Interviewer: The target is a response regulator receiver domain-containing protein from Candidatus Kryptonia: MAKKILIVDDDITVQRLLEFVLRRFDVDVLIADNGDDAIDIIKKEKPDLIFLDVMMPGRNGIEVCREIRKEPELKGSYIVMLTAKGEEAEVKDMFDSGADEYVPKPFSPSEIAEIVKKVIYKER

The starting nanobody, numbered sequentially along its chain, is: QLQLVESGGGLVQAGGSLRLSCTASGSTGNMGWFRQGPGKEREFVAVILRLSGRTYYVDSVKGRFTISRDNAKNTLYLQMNSLKSEDTAVYYCAAYSRDDLFYKYWGKGTRVTVSS

Predicted complex (target, then binder):
Amino acid sequence: MAKKILIVDDDITVQRLLEFVLRRFDVDVLIADNGDDAIDIIKKEKPDLIFLDVMMPGRNGIEVCREIRKEPELKGSYIVMLTAKGEEAEVKDMFDSGADEYVPKPFSPSEIAEIVKKVIYKER
Amino acid sequence: QLQLVESGGGLVQAGGSLRLSCTASGSTGNMGWFRQGPGKEREFVAVILRLSGRTYYVDSVKGRFTISRDNAKNTLYLQMNSLKSEDTAVYYCAAYSRDDLFYKYWGKGTRVTVSS
Repeated sequence: MAKKILIVDDDITVQRLLEFVLRRFDVDVLIADNGDDAIDIIKKEKPDLIFLDVMMPGRNGIEVCREIRKEPELKGSYIVMLTAKGEEAEVKDMFDSGADEYVPKPFSPSEIAEIVKKVIYKER
Repeated sequence: QLQLVESGGGLVQAGGSLRLSCTASGSTGNMGWFRQGPGKEREFVAVILRLSGRTYYVDSVKGRFTISRDNAKNTLYLQMNSLKSEDTAVYYCAAYSRDDLFYKYWGKGTRVTVSS
């Protein structure tokens, strides 16, 4: 079965960049542009890897992460937070959210590809 | 159930150095150090990410403290240089376990006292 990757970001430029990188992998790509829709998709689809923007209007990425970490059946999702550069003051909140990885923006396609290889294909 | 055991605390003069260790009983996700000074709330000190190895520090320790981990030994380190009296605290190791529904585990702490 193909692995599922969810992109959660309200910035369409970020969505398109991530889609471009993910296209070369044998994965199903899902997209949410807000936190509430992301939670619904996560509960329904149980994605293997989630790229999750921290700064979104309404329910932000930290809140989404905390909510899904409360659910035992969703513990298999690997969560990569996409953060704004220079957000060191929020490092405690990010650590307490239960995310697996934090990648500052802007990020390169190669950074994303390496994460997919390590998480989805368990390389290196 | 994940267990974390800290060591390396002690009494040191200002300007001195200490190295803290924290050994985990099993594989962990992200790991970090927190501290609680006299009459203060527990505060974040540093974190190291499991996948990337990226590190983050509270501003007050940047350039003086270095967090690292040895994955083969399941051991987290905190190298503390140029210690100041305000670094006096009980230092706690923290880690997440994915196997225990992302429960955050804490060590019992190791005391660091920096004398003037």

Designer: All the structures and changes in binding we discuss are computed predictions, and none is a measurement.

Interviewer: Is the nanobody's N30K variant expected to keep, gain or lose binding?

Designer: It is likely to lose binding. The binder's Asn30 rests against target Phe95 and hydrogen-bonds to the backbone of target Ala99 and Asp100. Lysine keeps the Phe95 contact but bonds to the target backbone at Met94, Phe95 and Ala99, while the binder's Tyr96 loses some contacts. The longer side chain may unsettle a patch that asparagine fits.

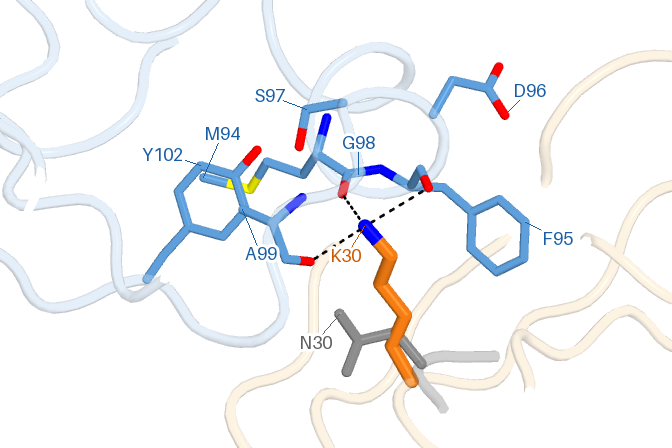
N30K, with the old side chain gray, the new one orange and target residues, including Met94, Phe95 and Ala99, blue. Here and below, any dashes link polar atoms that lie close in one sampled model; only those that persist from model to model count as bonds in the text.

Interviewer: Is F102Q deleterious to binding?

Designer: Yes, it is predicted to be severely so. The binder's Phe102 lies against target Arg69 and Lys75, whose long, positively charged side chains suit an aromatic ring. Glutamine offers no such face, and the variant cannot be placed reliably on the target.

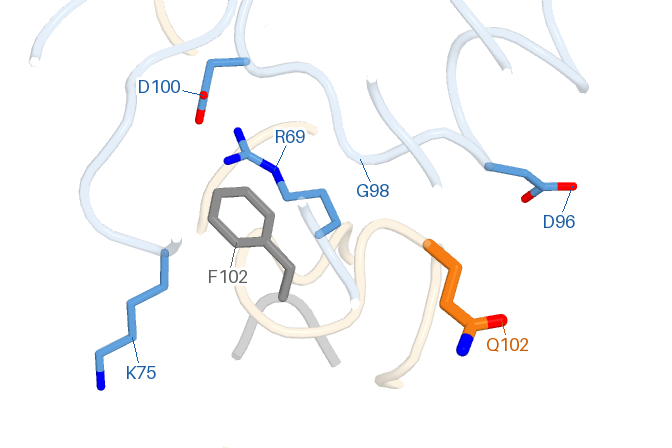
F102Q, laid onto the earlier design's pose, near target Arg69 and Lys75.

Interviewer: Does the F102E variant bind less well than the working design?

Designer: Yes, far less well in the prediction. Glutamate might seem a natural partner for target Arg69 and Lys75, yet the binding position again becomes uncertain. I infer that an opposite charge cannot replace the ring's packing.

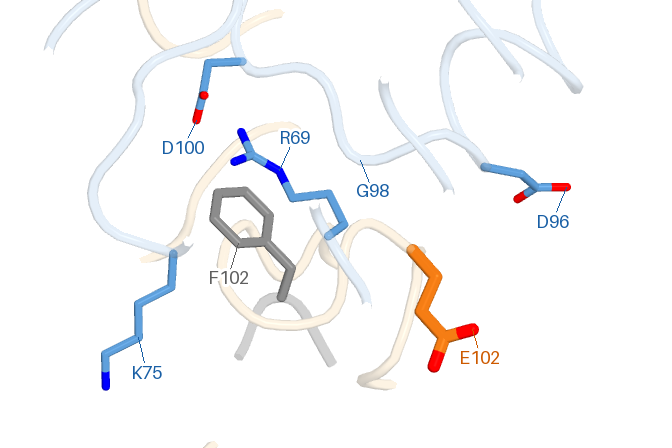
F102E, superimposed on the earlier pose, with target Arg69, Lys75 and Asp100.

Interviewer: Is the L51G variant a tighter or a looser binder?

Designer: Much looser, as modelled. The binder's Leu51 fits against target Tyr78, Ile115 and Lys118, whereas glycine only grazes that area. The binder's Arg54 gains a hydrogen bond to the backbone of target Tyr102, but that apparently cannot make up for the lost hydrophobic contact.

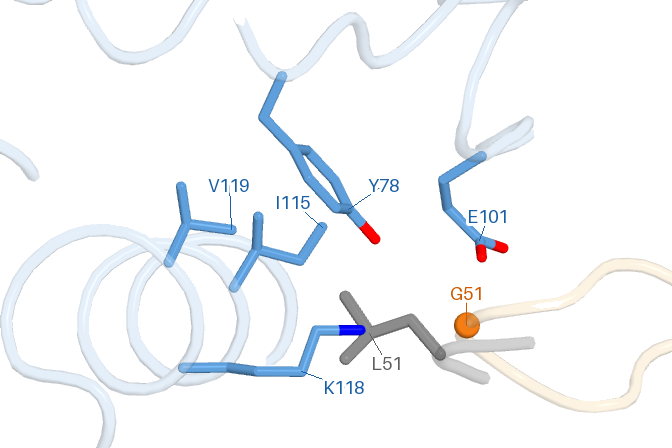
L51G beside target Tyr78, Ile115 and Lys118.

Interviewer: Do S52T and F102R together make the binder less effective?

Designer: Yes, it is expected to be far less effective. Threonine keeps a hydrogen bond to target Glu101, but lacks the one made by the backbone of the binder's Ser52. Arginine makes no lasting contact where phenylalanine met target Arg69 and Lys75, perhaps through charge repulsion. Losing the ring fits the earlier results, though either mutation could contribute.

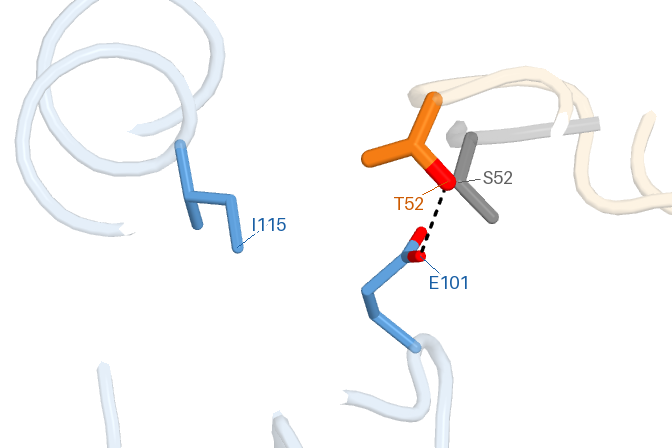
S52T with target Glu101 and Ile115.

Interviewer: Should the Y96R variant keep, gain or lose binding?

Designer: It is likely to lose a great deal. The binder's Tyr96 lies over target Phe95, Asp96 and Gly98, and hydrogen-bonds to the backbone there. With arginine, no dependable arrangement of the complex emerges. Despite the nearby aspartate, a flexible, charged side chain seems ill suited to this surface.

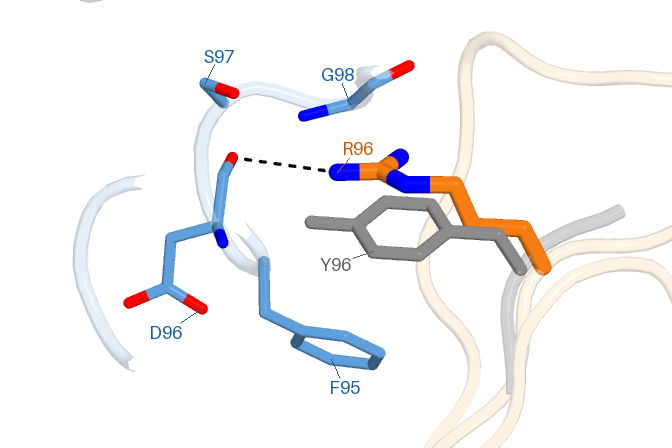
Y96R near target Phe95, Asp96 and Gly98.

Interviewer: Is Y96K combined with F102K deleterious?

Designer: Yes, strongly, according to the prediction. Lysines replace both the ring against target Phe95 and the ring against target Arg69 and Lys75, and the complex is too uncertain to assign new contacts. That agrees with the single mutations at these positions, without showing what each lysine costs.

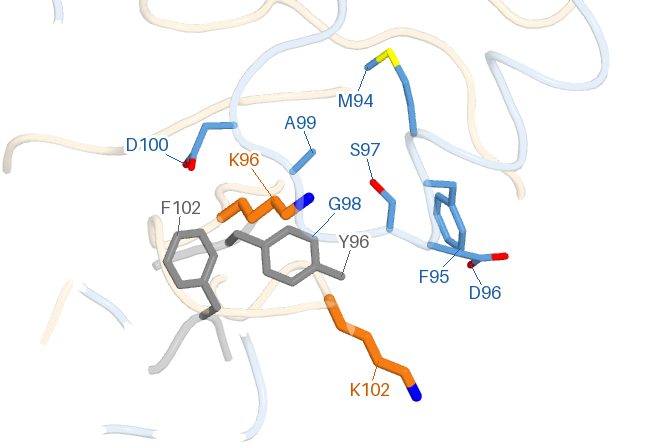
Y96K and F102K, with target residues including Phe95, Gly98 and Asp100.

Interviewer: Does the M31I variant bind less well than the working design?

Designer: Yes, its computed binding is much poorer. The binder's Met31 only brushes target Phe95, and isoleucine has no persistent contact. However, the nanobody shifts, and its Asn30 and Phe34 both come off target Phe95. Methionine may support the neighbouring residues in a way that isoleucine, branched close to the backbone, cannot.

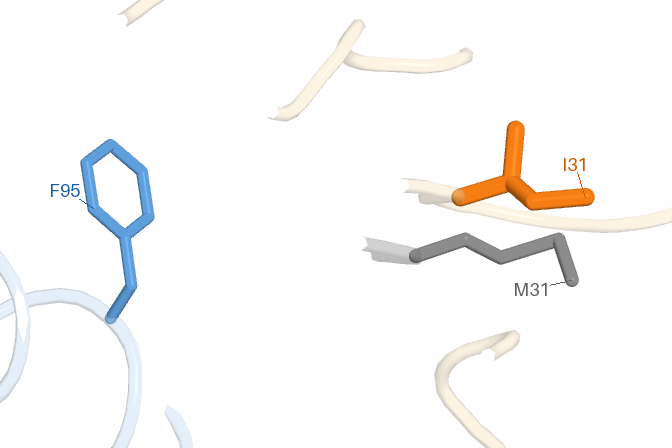
M31I alongside target Phe95.

Interviewer: With L49N and Y96H, is binding tighter or looser?

Designer: Neither; predicted affinity is about the same, so the working design stays unchanged. Like leucine, the binder's Asn49 sits against target Glu101 and Tyr102, and it adds hydrogen bonds to both. Its His96 preserves tyrosine's packing but loses the bond to the backbone of target Asp96. Both mutations may be harmless, or a gain may offset a loss.

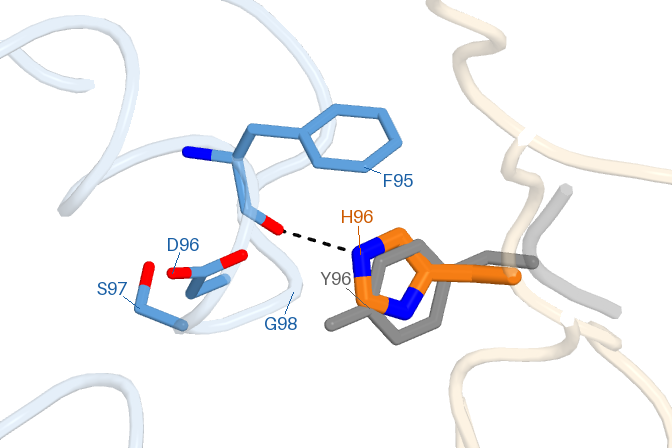
Y96H with target Phe95, Asp96 and Gly98.

Interviewer: Does Y56V render the binder less effective?

Designer: Yes, less effective as modelled. Both tyrosine and valine touch target Val91, and the binder's Arg54 even gains a bond to the backbone of target Tyr102. The contacts do not explain the loss, though valine may simply cover less surface.

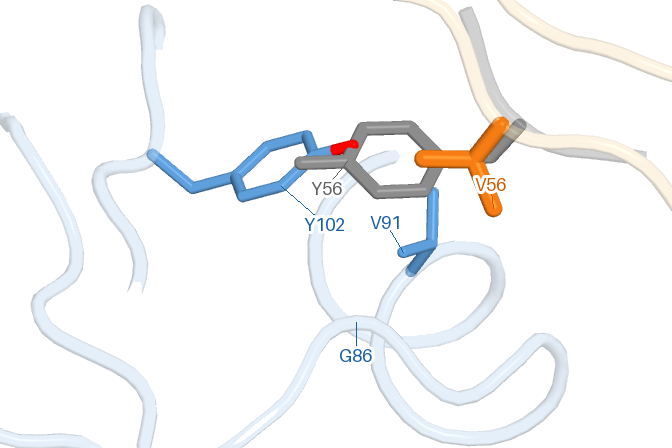
Y56V near target Val91 and Tyr102.

Interviewer: Is R54L expected to preserve binding, improve it or weaken it?

Designer: It is likely to weaken it sharply. The binder's Arg54 leans on target Pro104 and forms a salt bridge with target Glu111. Leucine cannot supply that charge pairing, which may be why the variant has no convincing placement on the target.

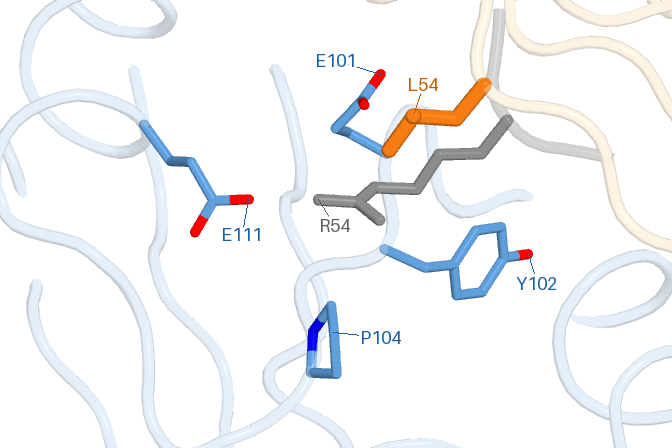
R54L beside target Pro104 and Glu111.

Interviewer: Is G29D deleterious to binding?

Designer: No, it is predicted to be advantageous, and it enters the working design. Glycine has no regular target partner, while aspartate sits near target Asp100, a normally unfavorable meeting of like charges. Elsewhere, the binder's Phe44 gains contact with target Glu88. Replacing a flexible glycine might steady the loop, but the local contacts do not account for the gain.

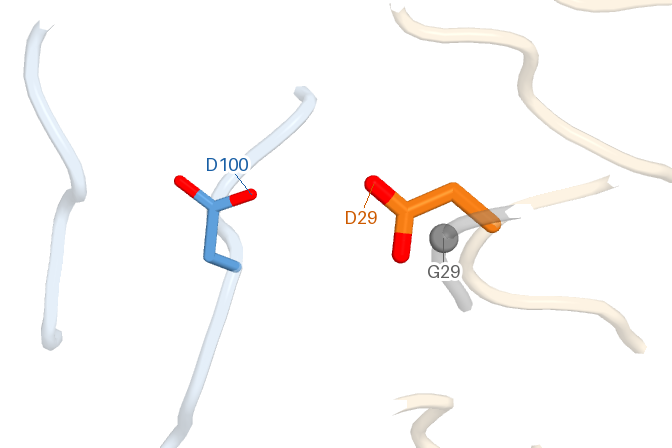
G29D and target Asp100.

Interviewer: Does adding Y103R make that design bind less well?

Designer: No, it is predicted to bind better, so Y103R is carried forward too. Neither side chain engages the target consistently. The binder's Asp29 is no longer close to target Asp100, which could ease repulsion, but any explanation here is indirect and tentative.

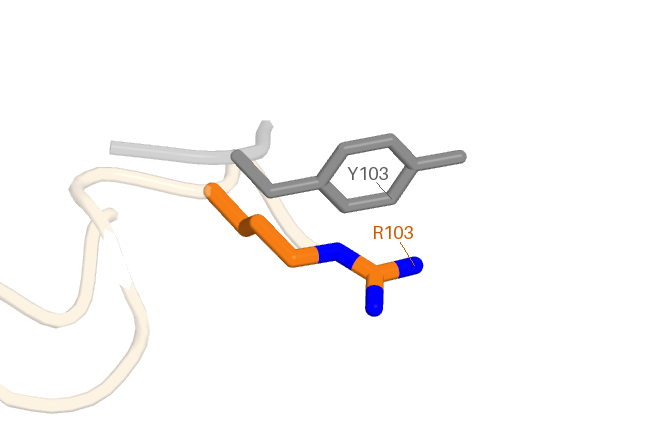
Y103R, with no target residue near enough to be drawn.

Interviewer: Relative to the working design, is the A94Y variant tighter or looser?

Designer: Far looser in the prediction. The binder's small Ala94 nestles against target Phe95. Tyrosine still touches it and adds a hydrogen bond to target Asp96, but the binder's Phe34 loses contact with that phenylalanine, and the binder's Tyr96 loses its bond to that residue's backbone. The added bulk seems to disrupt the fit around the target's ring.

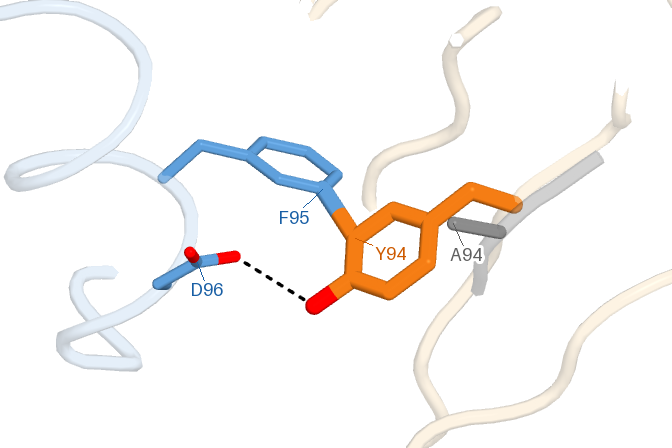
A94Y with target Phe95 and Asp96.

Interviewer: Does L101E make the binder less effective?

Designer: No, it is modelled as about equally effective, and leucine stays. The binder's Leu101 rests on target Lys75, which glutamate only skims, without forming a salt bridge. That packing appears to contribute little.

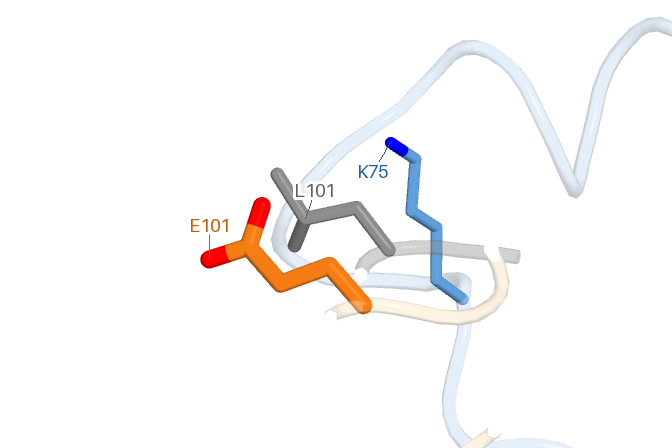
L101E next to target Lys75.

Interviewer: Would the L49E variant keep, gain or lose binding?

Designer: It is likely to lose heavily. Glutamate retains leucine's contacts with target Glu101 and Tyr102 and bonds to the latter's backbone. It also puts a negative charge beside that target glutamate, which loses its hydrogen bonds to the binder's Ser52. Since neutral asparagine is tolerated here alongside Y96H, charge is the probable problem.

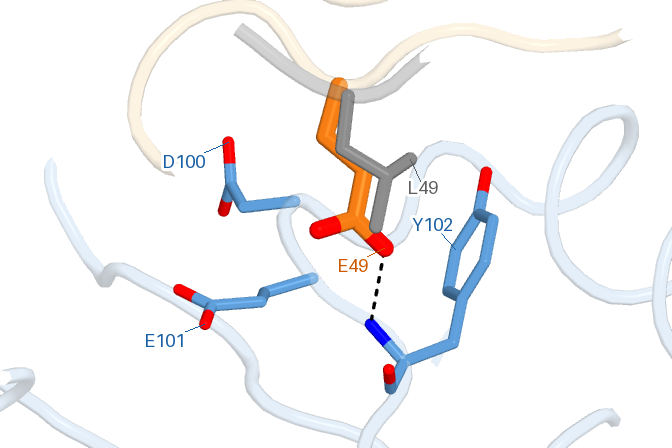
L49E near target Asp100, Glu101 and Tyr102.

Interviewer: Is A94W deleterious?

Designer: Yes, the computed loss is large. Despite its size, tryptophan makes less contact with target Phe95 than alanine does. The binder's Asn30 and Phe34 lose that ring, while its Phe44 and Tyr56 now meet it. As with tyrosine, I suspect crowding rearranges the pocket.

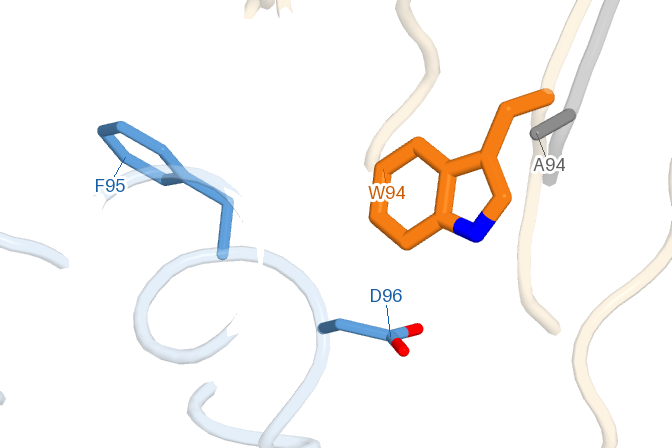
A94W beside target Phe95 and Asp96.

Interviewer: Does the R98N variant bind less well than the working design?

Designer: Yes, it is expected to. The binder's Arg98 forms a salt bridge with target Asp100, although it also lies near the positive target Arg69. Asparagine holds no target contact, and the binder's Asp29 again approaches target Asp100. The bridge seems worth more than any repulsion it brings.

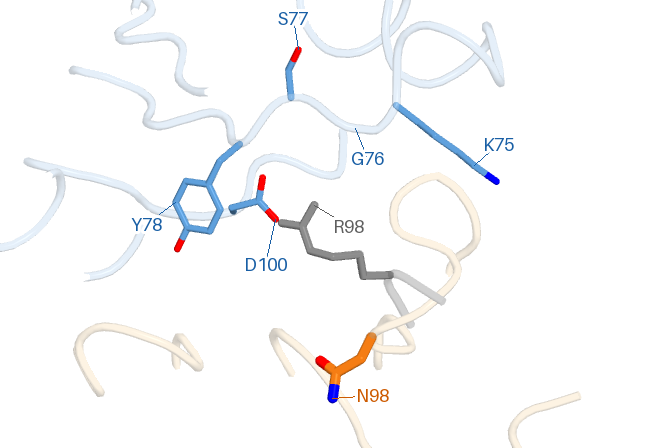
R98N with target residues including Lys75, Gly76 and Asp100.

Interviewer: Do R50K and Y96I together give a tighter or a looser binder?

Designer: A tighter one, by prediction, and both are kept. Neither arginine nor lysine at binder position 50 stays in touch with the target. Isoleucine gives up tyrosine's backbone hydrogen bonds and its contact with target Gly98, but remains against target Phe95. Meanwhile, the binder's Arg98 bonds to the backbone of target Lys75, and its Leu101 reaches target Lys70. Hydrophobic packing may be enough at position 96, though neither mutation can take sole credit.

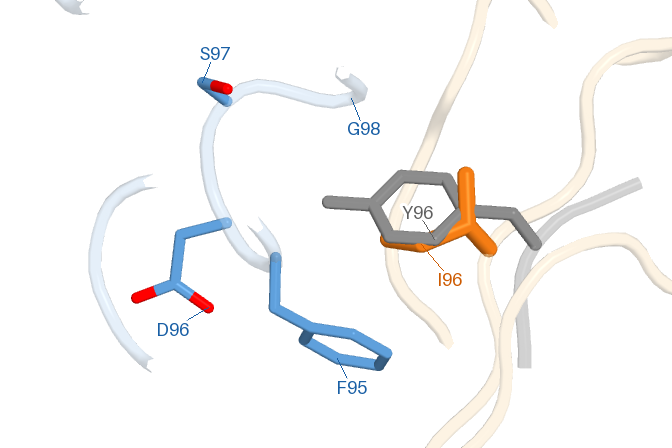
Y96I near target Phe95, Asp96 and Gly98.

Interviewer: Which design ranks highest overall?

Designer: The one carrying G29D, R50K, Y96I and Y103R. It is predicted to bind far better than the start, with a confidently modelled interface. Its sequence is: QLQLVESGGGLVQAGGSLRLSCTASGSTDNMGWFRQGPGKEREFVAVILKLSGRTYYVDSVKGRFTISRDNAKNTLYLQMNSLKSEDTAVYYCAAISRDDLFRKYWGKGTRVTVSS

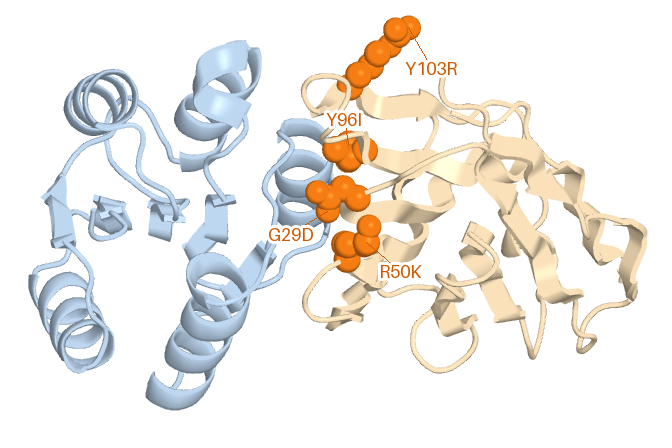
The final complex, with the target pale blue, the binder pale orange and side chains that differ from the start as orange spheres.

Interviewer: What does this target want from a binder?

Designer: The predictions favor a close fit around target Phe95, supplied by binder residues including Asn30, Phe34, Val47 and a small Ala94, with Met31 possibly supporting them. Binder position 96 does best uncharged: tyrosine serves, as do histidine and isoleucine in their paired variants.

Around that centre, they favor the binder's aromatic Phe102 against target Arg69 and Lys75, its hydrophobic Leu51 against target Tyr78 and Lys118, and its large Tyr56 over target Val91. The binder's Arg54 and Arg98 provide salt bridges to target Glu111 and Asp100, respectively. Its Asp29 and Arg103 are favored too, for unclear reasons, while its position 101 seems more forgiving.

In the binder, the predictions argue against bulky rings at 94, negative charge at 49, lysine at 30, isoleucine at 31, arginine at 96 and loss of the ring at 102. They favor preserving the existing packing over adding a hydrogen bond or an opposite charge at its expense.